Side-chain choices for a nanobody against a Capnocytophaga canimorsus lipocalin-like domain-containing protein

Target sequence: MNKLTVFIFVLLLGCQKLPSVQKTDLLGVWQLEAIRVGGKAINLSGKPMDLGNCLSQATLTFKENNVKITAYPTAYDCEDSEVIENELPYEIKKNEIILAGKKVHKIIKGKLVMETQRDGLTYLTIYKKVSS

Starting nanobody (VHH): QVQLVESGGGLVQAGGSLRLSCAASRSTFSKYTMGWYRQAPGKQRELVADISTSGSTNYADSVKGRFTIARDNAKNTAYLQMNSLKPEDTAVYYCNAEFVLISLAELWGQGTQVTVSS

In silico complex, binder last:
Amino acid sequence: MNKLTVFIFVLLLGCQKLPSVQKTDLLGVWQLEAIRVGGKAINLSGKPMDLGNCLSQATLTFKENNVKITAYPTAYDCEDSEVIENELPYEIKKNEIILAGKKVHKIIKGKLVMETQRDGLTYLTIYKKVSS
Amino acid sequence: QVQLVESGGGLVQAGGSLRLSCAASRSTFSKYTMGWYRQAPGKQRELVADISTSGSTNYADSVKGRFTIARDNAKNTAYLQMNSLKPEDTAVYYCNAEFVLISLAELWGQGTQVTVSS
């Protein structure tokens, strides 16, 4: 069990003062570590659960001016899957990283975190840095 | 690559109806939020309607009460029923599929023209 992931969920992103994001801390590859929906973690083991096996392989690669997004939305198998790849601009505004002018991320205890609200549910998407 | 294919556009008189379809090529359809956007000449693309994986819907104010979005996960298809059409609904309509759990993991269709004559 990842206690850091639980801390990030409990701290609530909107109420915490965070230091300004430094680009040097952002640059590199971030891999999907956890998704929580309505307080429940989604299984990221890669075994079939209606979502396909590849969710855990999703990455964000931050470059100087753009971020590359790679996701594998297959129902069955990563080797046969199609890939979603987008490369889009980002901005750093104080403690926020804003992808393509619309998706706000924050760095919390060394993790890159996105919070989304829909249908009364809170979605938390958490990435860990895997290389610089 | 998952492909989104729109159909059902065309020319219709004001007050008429059209039903747009968006078919996805792969079984991961049920994992996407499906949306319809439109872009009129000289304007920015705008959200018309979306429907979540759980079936919750959201509509632009300009289309509430006239348009209905639906999904059929067994057919990998999203629908936009457009009633009481007005000339200002004239636009290219685009299907969008977003895997909302991953930052900006989304796909777009090629668009279908809807023209509403007065």

The site lies mostly on the target's strands. The binder's CDR3 meets a hydrophobic patch that includes target L60 and L99, with K103 and H105 alongside. CDR1 lies against target loop residues P73, T74 and E82, while CDR2 faces target R118 and D119. Numbering is sequential along each chain, with no antibody scheme applied.

All structures and effects on binding here are computed estimates, not measurements. Each design is made from, and compared with, the best so far, called the template.

1. Could V100Y cost the binder some of its grip on the target? Prediction: No, the modelled grip tightens. In CDR3, valine only grazes target M114, and tyrosine instead grazes target Y123. The larger ring may fill the space better, but these light contacts hardly explain the gain, especially as binder R26 loses its salt bridge to target E82. Y100 joins the template.

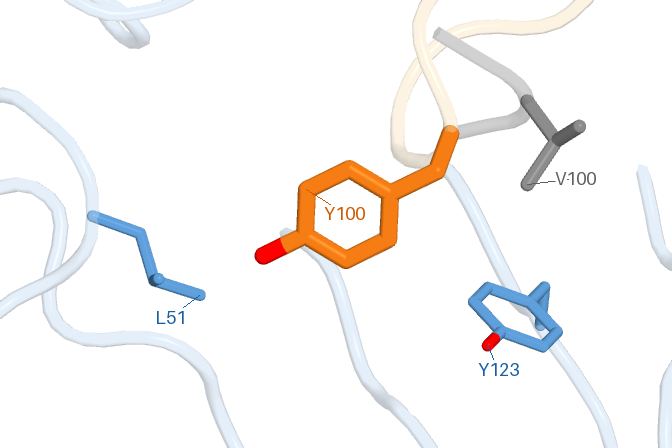
V100Y beside target L51 and Y123, with the old side chain gray, the new one orange and target residues blue. These views use one predicted model apiece and draw its polar contacts as dashes; a bond that most other predictions lack is treated as absent in the text.

2. How does D50Y+L104M affect recognition of the target? Prediction: Recognition is expected to suffer. In CDR2, D50 forms a salt bridge with target R118, whereas the uncharged tyrosine finds no lasting partner. In CDR3, M104 keeps the backbone hydrogen bond to target N86 but trades packing on target I69 and L99 for K102. Either substitution could be responsible, and neither is kept.

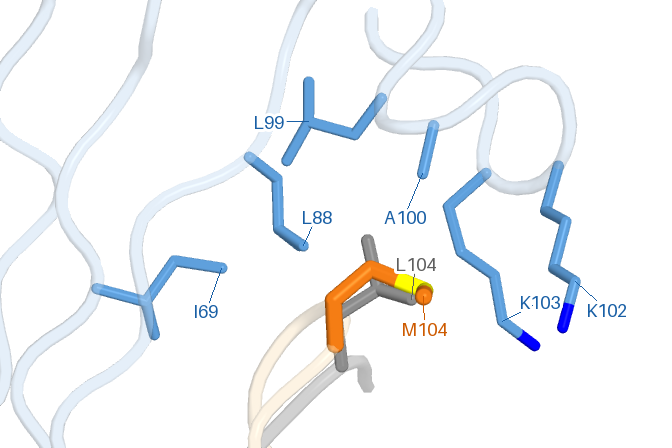
L104M among target I69, L88, L99, A100, K102 and K103.

3. Is R26K+S54A an upgrade over the template? Prediction: No, it is a sideways move for computed binding. At CDR1 position 26, lysine rests against target E82 as arginine does, preserving the positive charge. In CDR2, alanine lacks the hydroxyl through which S54 bonds to target D119, so that bond seems to matter little. The template stands.

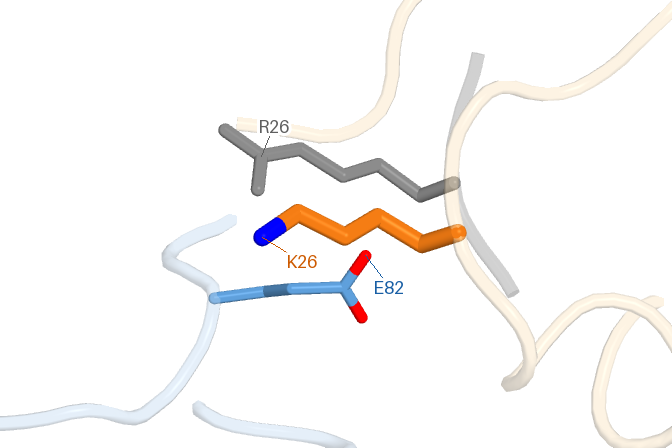
R26K next to target E82.

4. Could S103P+L107V loosen the binder's grip? Prediction: No, the grip is expected to tighten. Both positions are in CDR3. Proline packs against target M114 just as serine does, while valine settles onto target I84, which leucine only brushes. Proline may restrain the loop in a useful shape, and the shorter valine may fit more neatly, but their contributions cannot be separated here. Both enter the template.

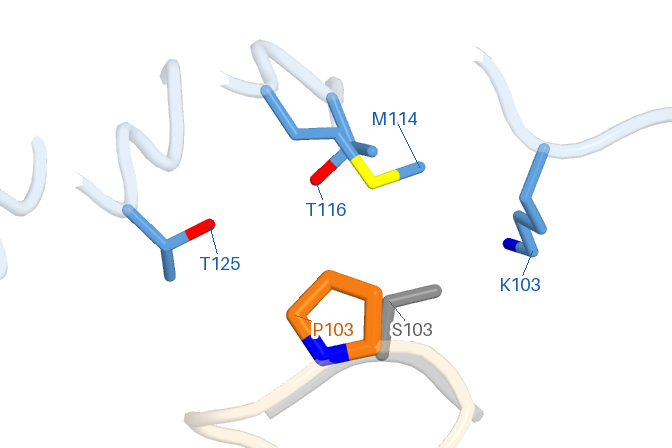
S103P with target K103, M114, T116 and T125.

5. What does K31I+L104I do to recognition? Prediction: Modelled recognition improves. In CDR1, isoleucine sits against target P73, which lysine scarcely reaches. In CDR3, I104 retains leucine's contacts with target L99 and K103 and the backbone bond to N86. It leaves target L88 and gains L60, I69, H105 and M114. Branching nearer the backbone may suit this largely hydrophobic pocket, although this pair alone cannot assign the credit. Both are carried forward.

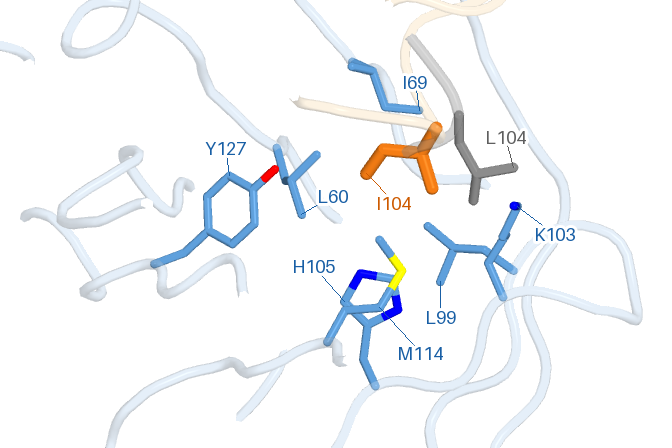
L104I among target L60, I69, L99, K103, H105, M114 and Y127.

6. Is S54K+E106L an upgrade for binding? Prediction: No, the computed result is about level. In CDR2, K54 replaces serine's hydrogen bond to target D119 with simple packing. In CDR3, E106 skims target I84, N86 and L88, while leucine makes a backbone hydrogen bond to N86. Binder P103 and I104 both lose contact with target M114, so gains and losses may cancel. Neither substitution is kept.

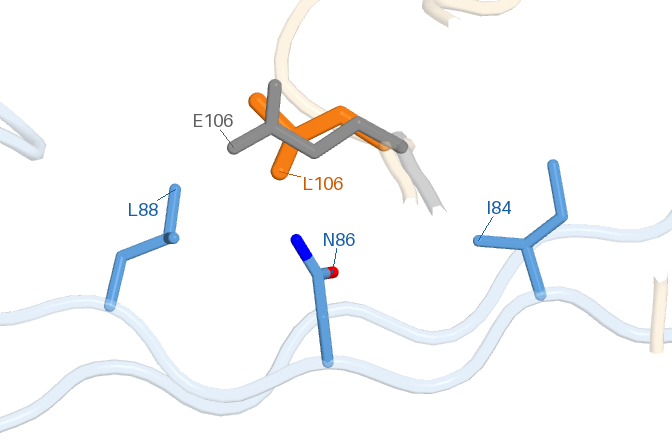
E106L beside target I84, N86 and L88.

7. Could T28K+Y100T cost the binder some grip? Prediction: Yes, the modelled grip loosens. CDR1 position 28 gives up its backbone hydrogen bond to target E82, and the lysine lies against target T74. In CDR3, threonine still meets target Y123 but offers much less surface than tyrosine. Design 1 makes the missing ring a plausible cause, though T28K may contribute. The template is unchanged.

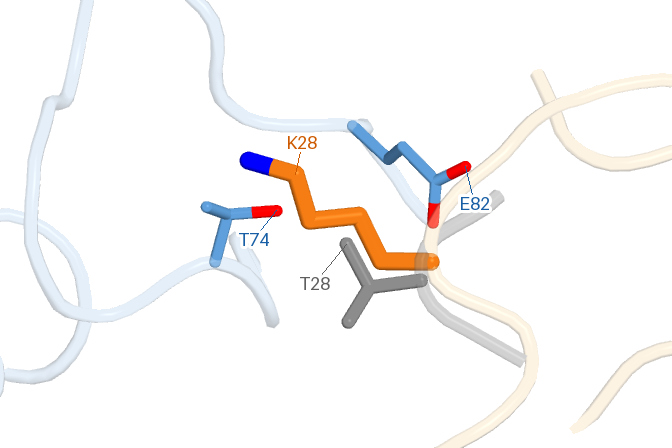
T28K with target T74 and E82.

8. How well does the binder recognise the target after S27T+T28I? Prediction: Recognition looks essentially the same in the model. In CDR1, T27 keeps serine's backbone bond to target E82 and adds another hydrogen bond to it. Position 28 exchanges its own bond to that glutamate for packing on target T74, and binder Y32 also loses its bond to it. This loop apparently has several comparable ways to sit. Neither substitution is adopted.

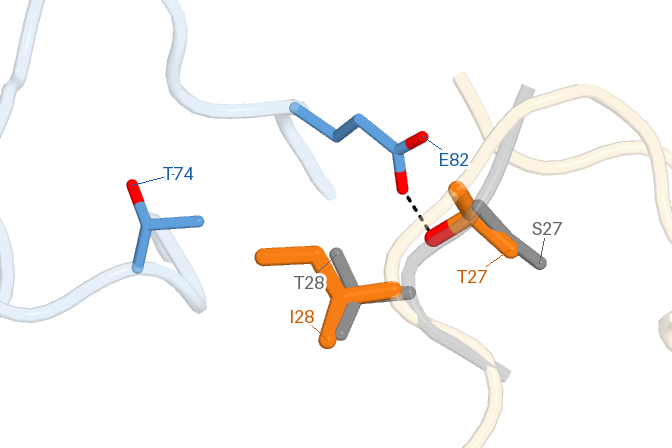
S27T+T28I beside target T74 and E82.

9. Is S56Y+I104M an upgrade over the template? Prediction: No, it is a downgrade in expected binding. In CDR2, S56 hydrogen-bonds to target R118 and D119, whereas tyrosine merely leans on D119. The salt bridge from binder D50 to target R118 disappears, and binder E98 switches from target K103 to R118. In CDR3, methionine gains target L88 but loses L60, I69 and H105. Either the disturbed polar network or the altered pocket fit could account for the decline. The template stays.

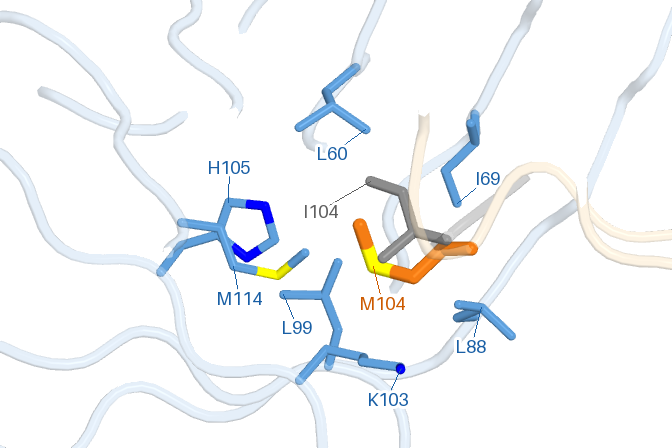
I104M among target L60, I69, L88, L99, K103, H105 and M114.

10. Could I104F weaken the binder's hold? Prediction: Yes, the computed hold weakens. Phenylalanine keeps the backbone bond to target N86 and packs against I69, L88, L99 and M114, but loses isoleucine's contacts with target L60, K103 and H105. The salt bridge from binder E98 to target K103 also goes. Hydrophobicity alone seems insufficient at this CDR3 position, where a broad, flat ring probably fits poorly. I104 remains.

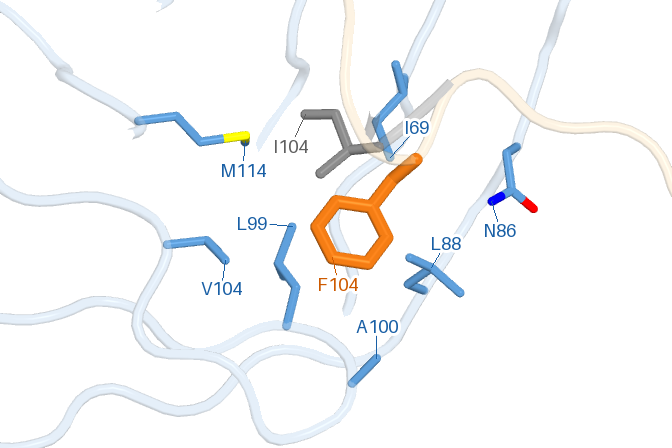
I104F with target I69, N86, L88, L99, A100, V104 and M114.

11. What is the effect of the reversion I31K on recognition? Prediction: Recognition is expected to stay much the same. Isoleucine's packing on target P73 gives way to glancing contacts with P73 and A75, while nearby binder residues rearrange their contacts with target E82. Undoing the CDR1 half of design 5 changes little, which points to L104I as the main source of that gain. The template keeps I31.

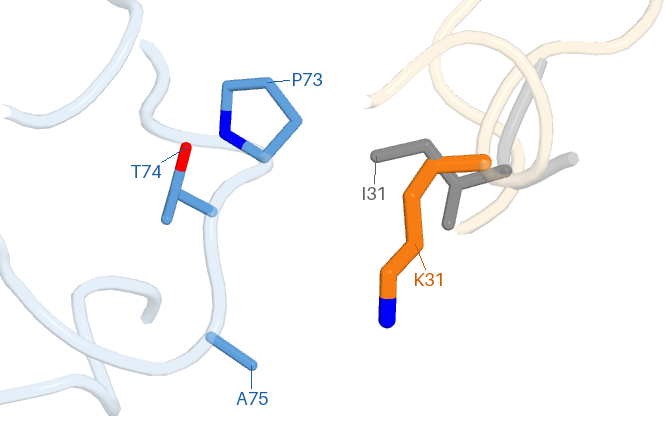
I31K near target P73, T74 and A75.

12. Is P103T an upgrade for binding? Prediction: No, it is a large downgrade in the model. Proline packs only against target M114. Threonine also reaches target L99 and H105 and hydrogen-bonds to H105 and Y127, so the local contacts do not explain the loss. Farther away, binder Q1 loses its bond to target E85, and S52 and S56 lose contacts with target R118. Proline may hold CDR3 in a shape that seats the whole nanobody, which would also fit its replacing serine in design 4. P103 stays.

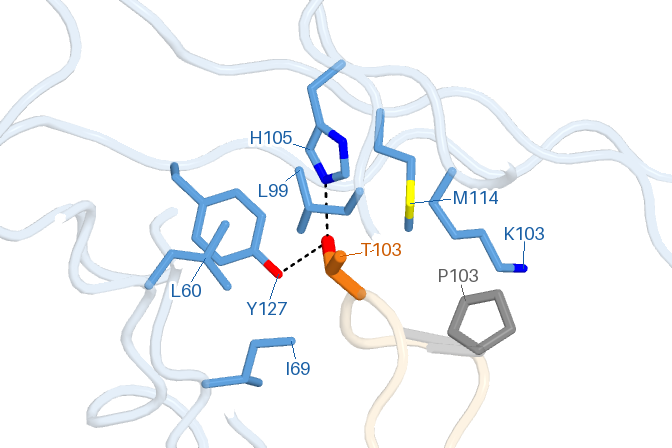
P103T, with the old binder laid onto the new pose, among target L60, I69, L99, K103, H105, M114 and Y127.

13. Could I104L+V107P cost the binder some of its grip? Prediction: Yes, the modelled grip loosens greatly. Leucine loses target L60 and H105 along with the backbone bond to N86, and proline fails to keep valine's contact with target I84. Earlier templates make that backbone bond with L104, so P107 may be distorting this stretch of CDR3, though the pair does not isolate it. Both are discarded.

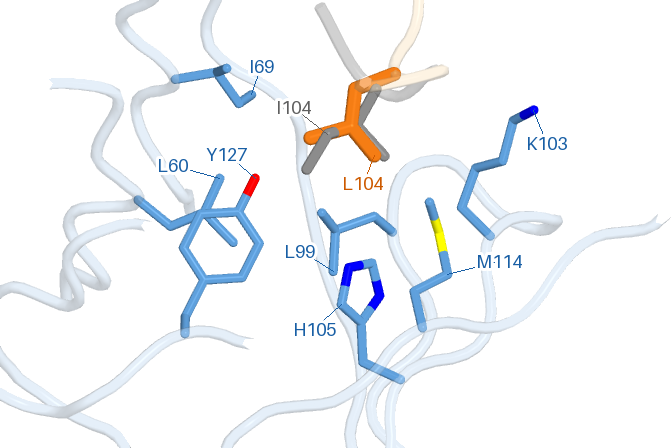
I104L among target L60, I69, L99, K103, H105, M114 and Y127.

14. How does I104V affect recognition? Prediction: Computed recognition is essentially unchanged. Valine, one carbon smaller, retains target I69, L99, K103 and the backbone bond to N86, but no longer packs against L60, H105 or M114. Like isoleucine it branches at the beta carbon, suggesting that this shape matters more than touching every wall of the pocket. The template keeps I104.

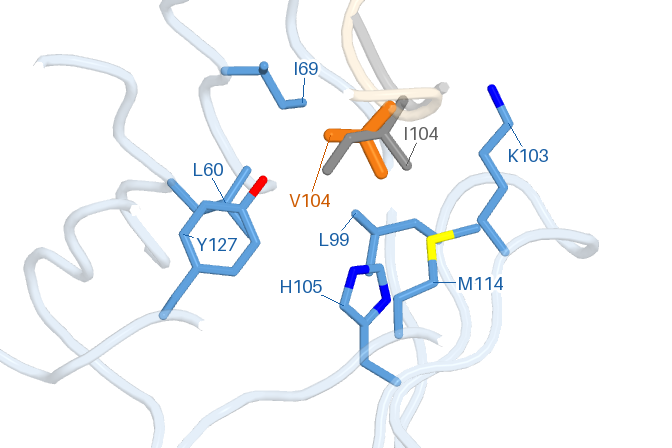
I104V with target L60, I69, L99, K103, H105, M114 and Y127.

15. Is N58Y an upgrade over the template? Prediction: No, expected binding moves sideways. In CDR2, asparagine only brushes target R118, and tyrosine makes no consistent contact. The position probably lies too far toward the edge of the interface for an added ring to help. N58 stays.

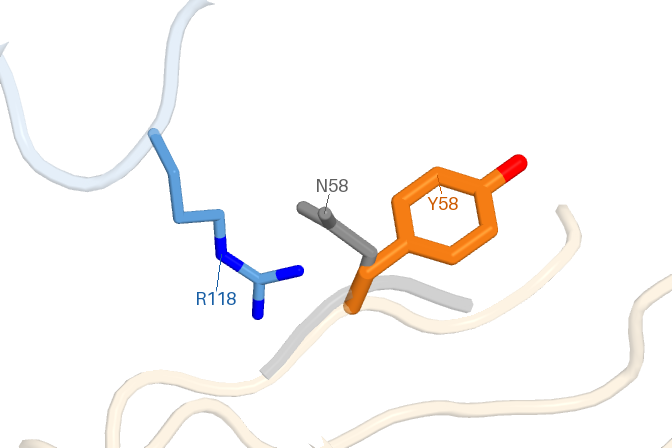
N58Y beside target R118.

The best overall is design 5, which carries K31I+V100Y+S103P+L104I+L107V. It is predicted to bind far better than the starting nanobody, and its interface is modelled with confidence.

Final sequence: QVQLVESGGGLVQAGGSLRLSCAASRSTFSIYTMGWYRQAPGKQRELVADISTSGSTNYADSVKGRFTIARDNAKNTAYLQMNSLKPEDTAVYYCNAEFYLIPIAEVWGQGTQVTVSS

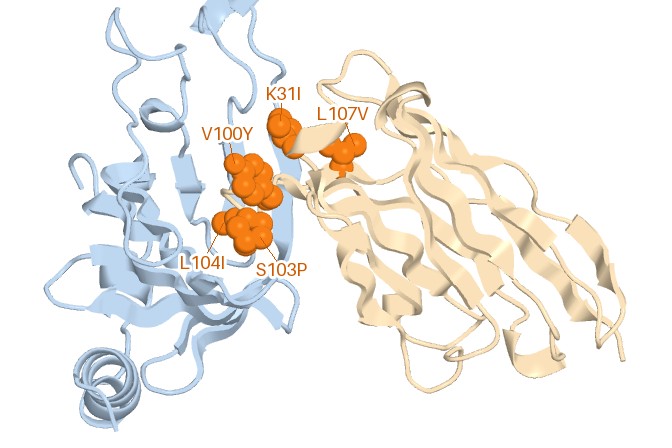
The whole final complex, with the target pale blue, the binder pale orange and side chains that differ from the start as orange spheres.

For this target, the predictions favor an interface carried by a hydrophobic, well-shaped CDR3. They prefer a beta-branched side chain, isoleucine or valine, at binder position 104, facing target I69, L99 and K103 with its backbone bonded to N86. They also favor proline at 103 against target M114 and tyrosine at 100 beside target Y123. Valine at 107 appears to suit target I84, although its benefit is never isolated.

Around that core, the favored design keeps salt bridges from binder D50 to target R118 and from binder E98 to target K103, plus a small polar S56 near target D119. Support for these is indirect, since they are lost only alongside other changes. Binder positions 26, 27, 31, 54, 58 and 106 appear to tolerate the substitutions tried, and 28 accepts isoleucine alongside T27.

The predictions argue directly against threonine at 103 and phenylalanine at 104. From paired substitutions only, they also caution against methionine at 104, proline at 107, tyrosine at 50 or 56, and T28K+Y100T. Overall, they seem to favor loop shape and side-chain fit over extra bulk or additional hydrogen bonds.